# Single substitutions in a minibinder against a TlpA family reductase

The target was a TlpA family protein disulfide reductase from Saprospirales.

Target sequence: MLLEKSLPCFLLLTLFAINCSGPSRTASVPAKPSDPNERLAKIKMTDLNGQPVSLKDFAGKPIFLNFWATWCGPCVNEMPSVEKASKLFKDDIVFLAVSDESPALIKSYVKKNKFSFNFAHLDVTYLDVYVKVLPTTLLIDGKGQLVEEEEGFRNWMDADSQEKLKSLIKK

Starting sequence of the 70-residue minibinder: MTKEELEELKEKLEKVKTYKELHKVLYEFNKKYGYWFSVKFGDDGSAEIYVYDPEKDEYELVAEKEPLEN

The predicted pose of the binder on its target:
């Protein structure tokens, strides 16, 4: 049975003919720090009552740091599983969700959905802290070290996620 | 999303120059029409804006932005 073989050759020619070596790069984007602690130090937050919040305020405990927004479909879709995980690990992991939206808007969202974990306002842009996708979750161990970055939707109650959270405690 | 709503979104996004302006447009459009968004930033600070299509159960790219300021 002989089925066609004509397409692969055209792809090679197309790649050479394009020769898209044109340098359209912009040099204005800062490189992510090689030291993850420099990145974490750039994260400036305000709680829903207008008080500053720092990751250092939770020293000694692992932190689940979630970047989200109310207009972000995948963010909102994962929130129920984040709530369940936050109850399961309530004594072991600090769960904190941060959005660049106003504290009043965040507070209204939390009240409507009856979420029981922590929320804060992000005082810088997501890109200032190298968050390129929403949702993004940073897992920080009890020594303050960034150990995991998860981009995109996740069911935080599935087996793989639960293992990640358990290992965060153990470090 | 209706054709007219999509054109409104694209028109507002063309005027966006900063990340704050981008997020404000997405928030206002979500509140006004109930659409859900996803955004992906490139290493150069460019942005791809996706809107959820409930009929296809997928996010579709609707706009691309040159690197934004701020």
């Amino acid at each position: 049975m002989l089925l066609e073989k004509s397409l692969p050759c055209f792809l090679l020619l197309t790649l050479f003919a394009i020769n898209c070596s044109g340098p359209s790069r912009t040099a204005s984007v800062p490189a992510k720090p090689s030291d993850p602690n420099e990145r974490l130090a750039k994260i400036k937050m305000t709680d829903l009552n207008g008080q500053p919040v720092s990751l250092k305020d939770f020293a000694g405990k692992p932190i689940f740091l979630n970047f989200w927004a109310t207009w972000c479909g995948p963010c909102v879709n994962e929130m129920p599983s984040v709530e369940k995980a936050s109850k399961l690990f309530k004594d072991d992991i600090v769960f904190l969700a941060v959005s660049d939206e106003s504290p009043a808007l965040i507070k209204s969202y939390v009240k409507k959905n009856k979420f029981s974990f922590n929320f804060a306002h992000l005082d810088v842009t997501y890109l200032d802290v190298y968050v390129k996708v929403l949702p993004t979750t940073l897992l920080i161990d009890g020594k303050g070290q960034l150990v995991e970055e998860e981009e995109g939707f996740r069911n935080w109650m599935d087996a793989d996620s639960q293992e990640k959270l358990k290992s965060l405690i153990k470090k | 999303m209706t054709k007219e709503e999509l054109e409104e979104l694209k028109e507002k996004l063309e005027k966006v120059k900063t990340y704050k302006e981008l997020h404000k447009v997405l928030y206002e459009f979500n509140k006004k029409y109930g659409y859900w968004f996803s955004v992906k930033f490139g290493d150069d600070g460019s942005a791809e804006i996706y809107v959820y299509d409930p009929e296809k159960d997928e996010y579709e790219l609707v706009a691309e932005k040159e690197p934004l300021e701020n």

The structures and binding effects described here may be plausible, but all were computed and none was measured.

Trial 1. The substitution K40->V in the first strand of the binder left predicted binding unchanged. K40 had only grazed target K132 and V133, and valine did the same. Exchanging a long, positively charged side chain for a short, branched hydrophobic one probably mattered little because neither engaged the target closely. The starting design remained the parent sequence, meaning the best design so far, on which each trial was built and against which it was compared.

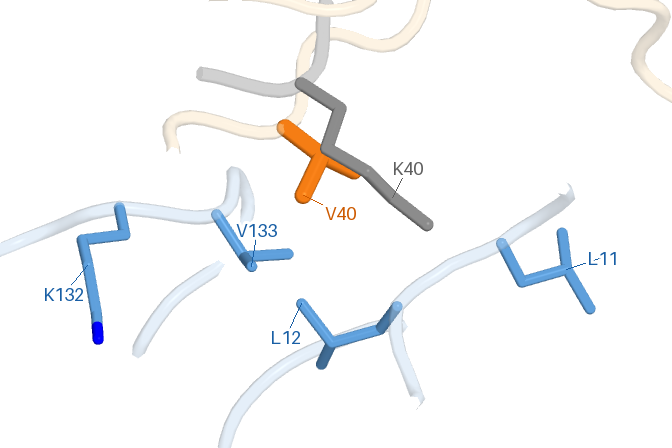
The K40->V site with target L11, L12, K132 and V133, showing the old side chain in gray, the new one in orange and target residues in blue. These views use one predicted model apiece and draw its polar contacts as dashes; the discussion ignores those that don't recur across predictions.

Trial 2. Predicted binding was essentially the same after D44->N, in a binder loop. The aspartate had made marginal contact with target V29, whereas the asparagine had no consistent partner on the target. The two residues are similar in shape and differ chiefly in charge, so the negative charge at this position appeared to contribute little. D44 was retained.

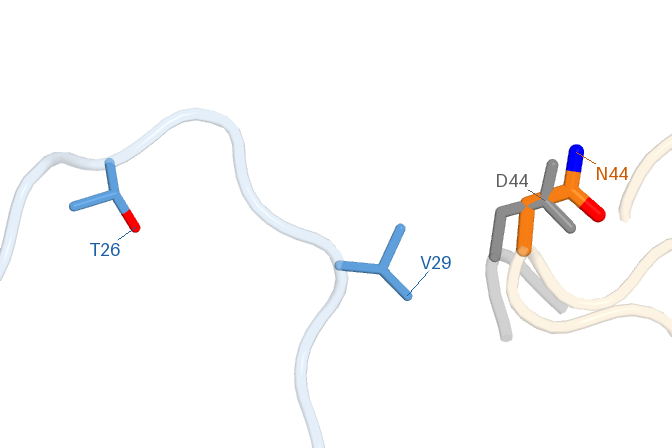
The D44->N site with target T26 and V29.

Trial 3. H23->Y, in the second helix of the binder, is expected to have no appreciable effect on affinity. H23 lay against target W71, D100 and Y126 and formed a hydrogen bond with D100. Tyrosine kept contact with the same residues but lost the hydrogen bond. Either that bond was worth little or the larger ring made up for it, and the trial could not distinguish between these explanations. The parent sequence kept H23.

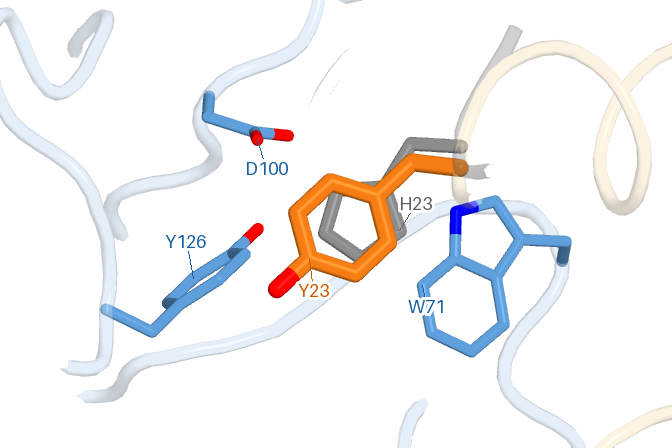
The H23->Y site with target W71, D100 and Y126.

Trial 4. The binder loop substitution Y35->V is expected to enhance affinity. Y35 had no persistent contact with the target, and V35 only brushed target W71, so the contacts did not readily explain the gain. An indirect effect was possible, since position 35 immediately precedes binder W36 and F37, both of which met W71. A β-branched residue might have helped to set the start of that strand. Y35->V was carried into the parent sequence.

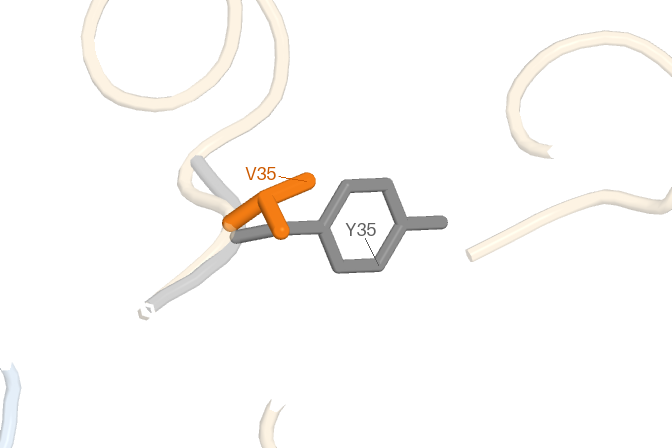
The Y35->V site, with no target residue near enough to be drawn.

Trial 5. With L26->K in the second helix, predicted binding was sharply reduced. L26 had rested against the indole ring of target W71, which was also contacted by binder H23, N30, W36, F37 and V39. The lysine variant could not be placed reliably on the target, so its contacts could not be assessed. A likely cause was the introduction of a charged group into a hydrophobic site, where it would shed water without adequate compensation. The substitution was discarded.

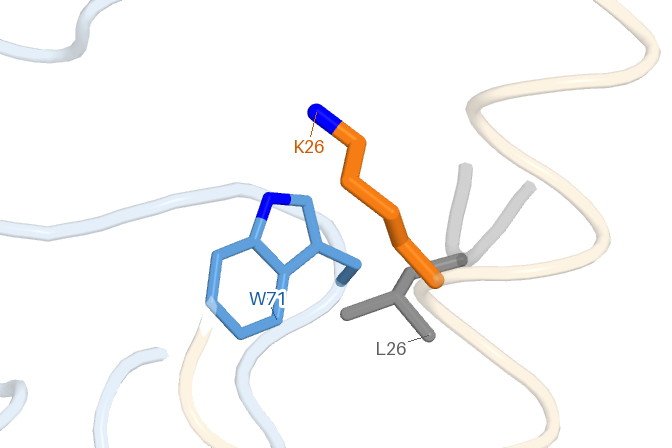
The L26->K site with target W71.

Trial 6. L26->W is expected to reduce affinity greatly. The leucine contact with target W71 again gave way to a complex whose arrangement was uncertain. Tryptophan is hydrophobic and uncharged, so charge alone could not account for the sensitivity of this position. Its rigid, bulky ring may have crowded the space needed by W71 or disturbed the surrounding binder side chains. L26 stayed in the parent sequence.

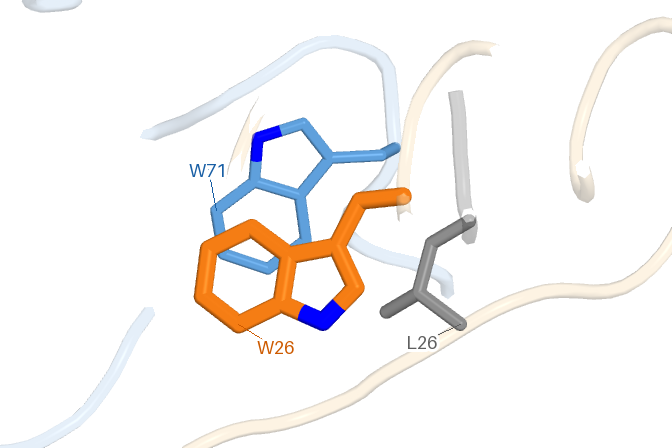
The L26->W site with target W71.

Trial 7. A large loss of predicted binding followed L26->Q. Glutamine is neutral and much closer to leucine in size, yet it too yielded no dependable model of the complex in place of the leucine contact with target W71. Its polar amide was presumably a poor match for a nonpolar environment. Together, the lysine, tryptophan and glutamine results suggested that position 26 needed a side chain that was both hydrophobic and of moderate size. Leucine was kept.

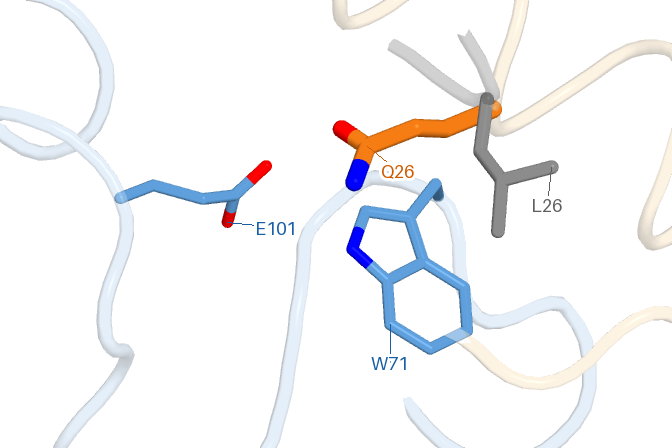
The L26->Q site with target W71 and E101.

Trial 8. P67->K, in the C-terminal tail of the binder, made no clear difference to predicted binding. Neither proline nor lysine held a stable contact with the target. Farther along the tail, binder N70 gained a hydrogen bond to target T125, perhaps because removing the proline gave the backbone more freedom. That bond brought no evident benefit, and the substitution was not adopted.

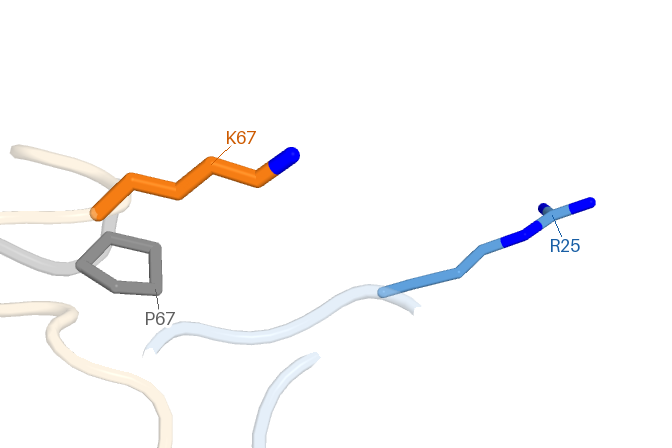
The P67->K site with target R25, shown with the old binder superimposed on the new pose.

Trial 9. Predicted binding was reduced by D43->P, in the loop after the first binder strand. D43 had formed a salt bridge with target K132. The proline variant lost this interaction and instead made a backbone-to-backbone hydrogen bond with target V29. The new bond apparently did not replace the charge pairing, although the constraint that proline places on a loop may also have contributed. Compared with the tolerated loss of charge at binder position 44, the result suggested that D43 was the more useful of the neighboring aspartates, and it was retained.

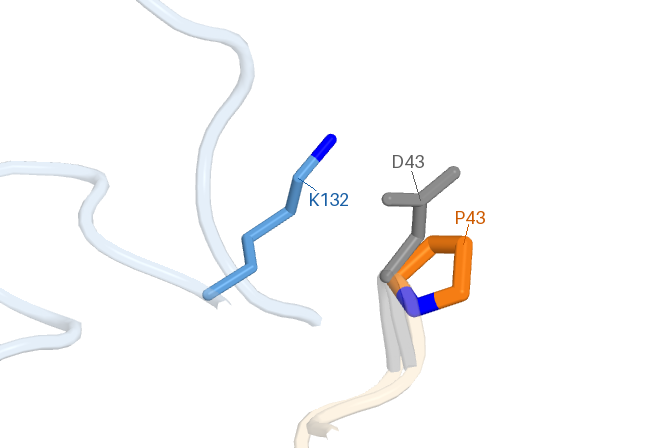
The D43->P site with target K132.

Trial 10. Y27->L, in the second helix, improved predicted binding. The tyrosine had leaned on target L105, and leucine preserved that contact while also reaching target W71. A compact aliphatic side chain may have fitted between these hydrophobic residues better than a long aromatic one with a polar tip. Leucine also favors helical structure, which could have helped. Y27->L joined Y35->V in the parent sequence.

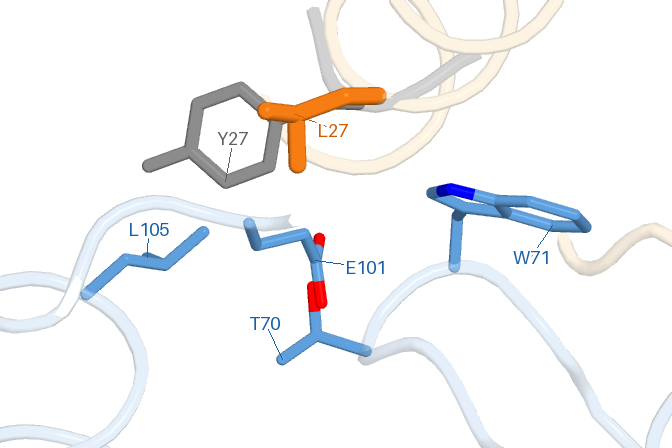
The Y27->L site with target T70, W71, E101 and L105.

Trial 11. Y59->L, in the third binder strand, is expected to reduce affinity. Y59 had lain against target P74, a favorable type of pairing in which an aromatic face covers a proline ring. The shorter leucine did not maintain contact with the target. Binder Y52 gained contacts with target G73 and P74 and a hydrogen bond to target N77, but these were evidently insufficient to offset the loss. The parent sequence kept Y59.

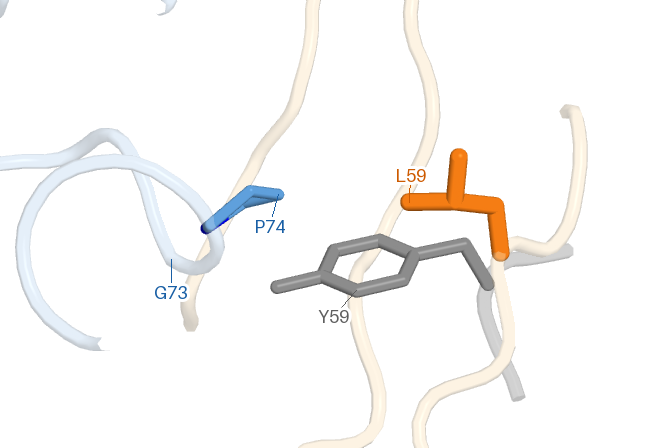
The Y59->L site with target G73 and P74.

Trial 12. After W36->V in the first strand, predicted binding was weaker. The broad indole of binder W36 had spanned target W71, G73 and V76, whereas valine reached only G73. Valine is well suited to a strand, but it was probably too small to cover this hydrophobic surface. W36 was retained.

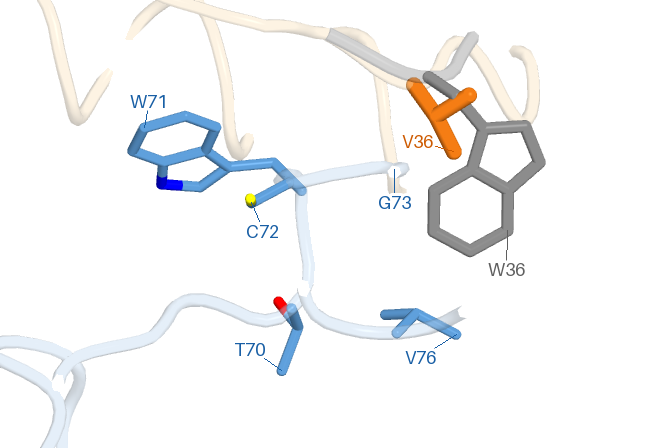
The W36->V site with target T70, W71, C72, G73 and V76.

Trial 13. F37->V, also in the first strand, is expected to reduce affinity severely. F37 had made backbone-to-backbone hydrogen bonds with target W71 and G73 and was also in close contact with W71. No trustworthy binding arrangement was obtained for the valine variant. Valine has the same backbone hydrogen-bonding groups, so the loss pointed to the side chain. The phenyl ring may have supported both the packing around W71 and the position of the strand that presented those groups. The substitution was discarded.

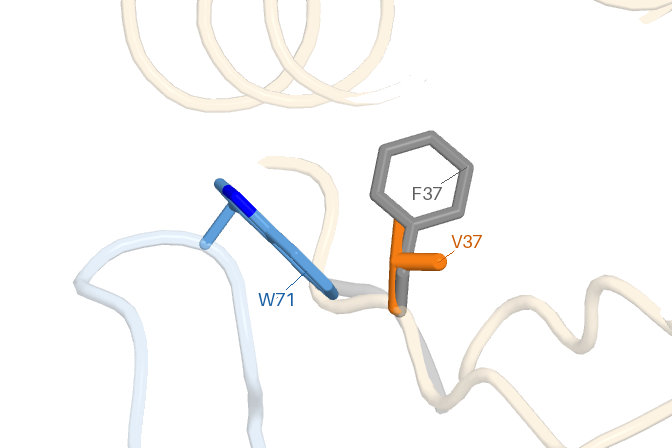
The F37->V site with target W71.

Trial 14. Predicted binding was greatly improved by Y19->I, in the second helix. In the parent sequence, Y19 had contacted target T125, Y126 and L127, while isoleucine contacted only L127. The gain therefore came with a narrower set of contacts, and its size was not explained by them alone. One interpretation was that the tyrosine had been wedged awkwardly against this target segment, and that isoleucine fitted L127 without crowding or burial of a hydroxyl group. Y19->I was added to the parent sequence.

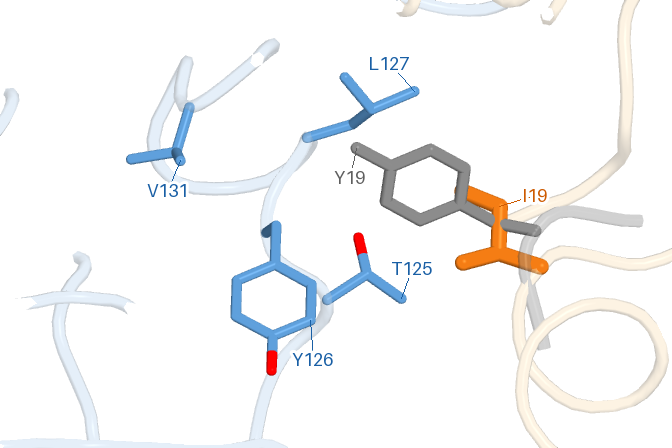
The Y19->I site with target T125, Y126, L127 and V131.

Trial 15. F41->V, in the first strand, left predicted binding about where it had been. Like phenylalanine, valine contacted target L127 and K132 and formed a backbone-to-backbone hydrogen bond with K132. Binder N70 also gained a contact with target L127. In contrast to position 37, this position seemed to need only a hydrophobic residue that maintained the backbone pairing. With no clear gain, F41 was kept.

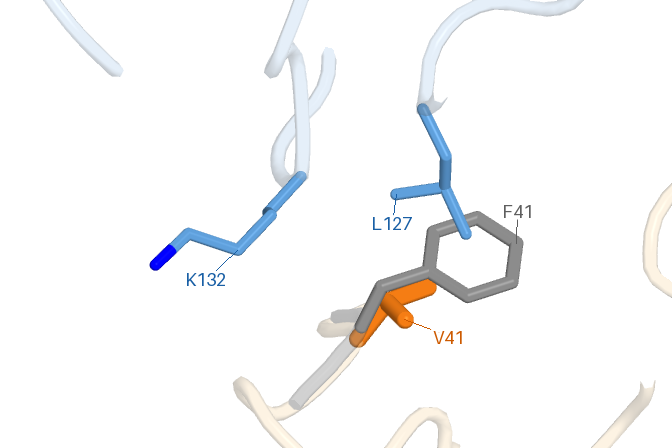
The F41->V site with target L127 and K132.

The best design overall was the parent sequence established in trial 14, which carried Y19->I/Y27->L/Y35->V. It is expected to have much higher affinity than the starting design, and its interface was modelled with confidence.

Final sequence: MTKEELEELKEKLEKVKTIKELHKVLLEFNKKYGVWFSVKFGDDGSAEIYVYDPEKDEYELVAEKEPLEN

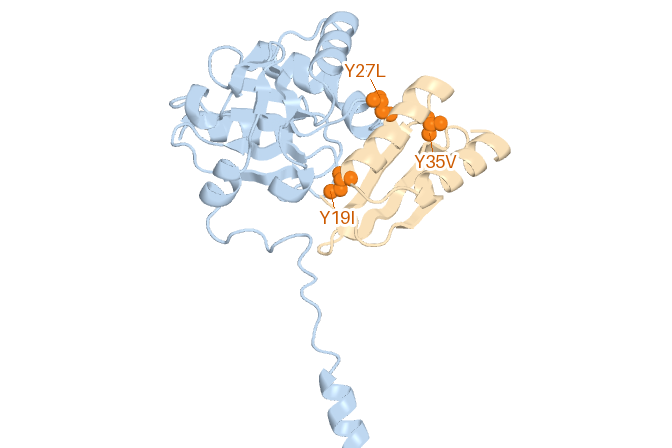
The whole final complex, with the target in pale blue, the binder in pale orange and the side chains that differ from the start as orange spheres.

Taken together, the predictions favored a binder that enclosed target W71, using H23, L26 and N30 from the second helix and W36, F37 and V39 from the first strand. Position 26 called for a medium-sized aliphatic side chain, and position 37 for an aromatic one on a backbone paired with target W71 and G73. Large rings were also preferred at binder position 36, across target W71, G73 and V76, and at position 59, against target P74. Histidine and tyrosine served equally at position 23, and the roles of N30 and V39 were not tested.

Around this center, the predictions favored aliphatic residues over tyrosine: isoleucine at binder position 19 against target L127, leucine at 27 against target L105, and valine at 35. Target K132 was well served by an acidic residue at binder position 43 and by backbone pairing with position 41, where phenylalanine or valine sufficed. The substitutions tried at binder positions 40, 44 and 67 made little difference. The changes to avoid, according to the predictions, were a charged, polar or oversized residue at 26, a small aliphatic residue in place of the rings at 36, 37 and 59, and proline in place of the aspartate at 43.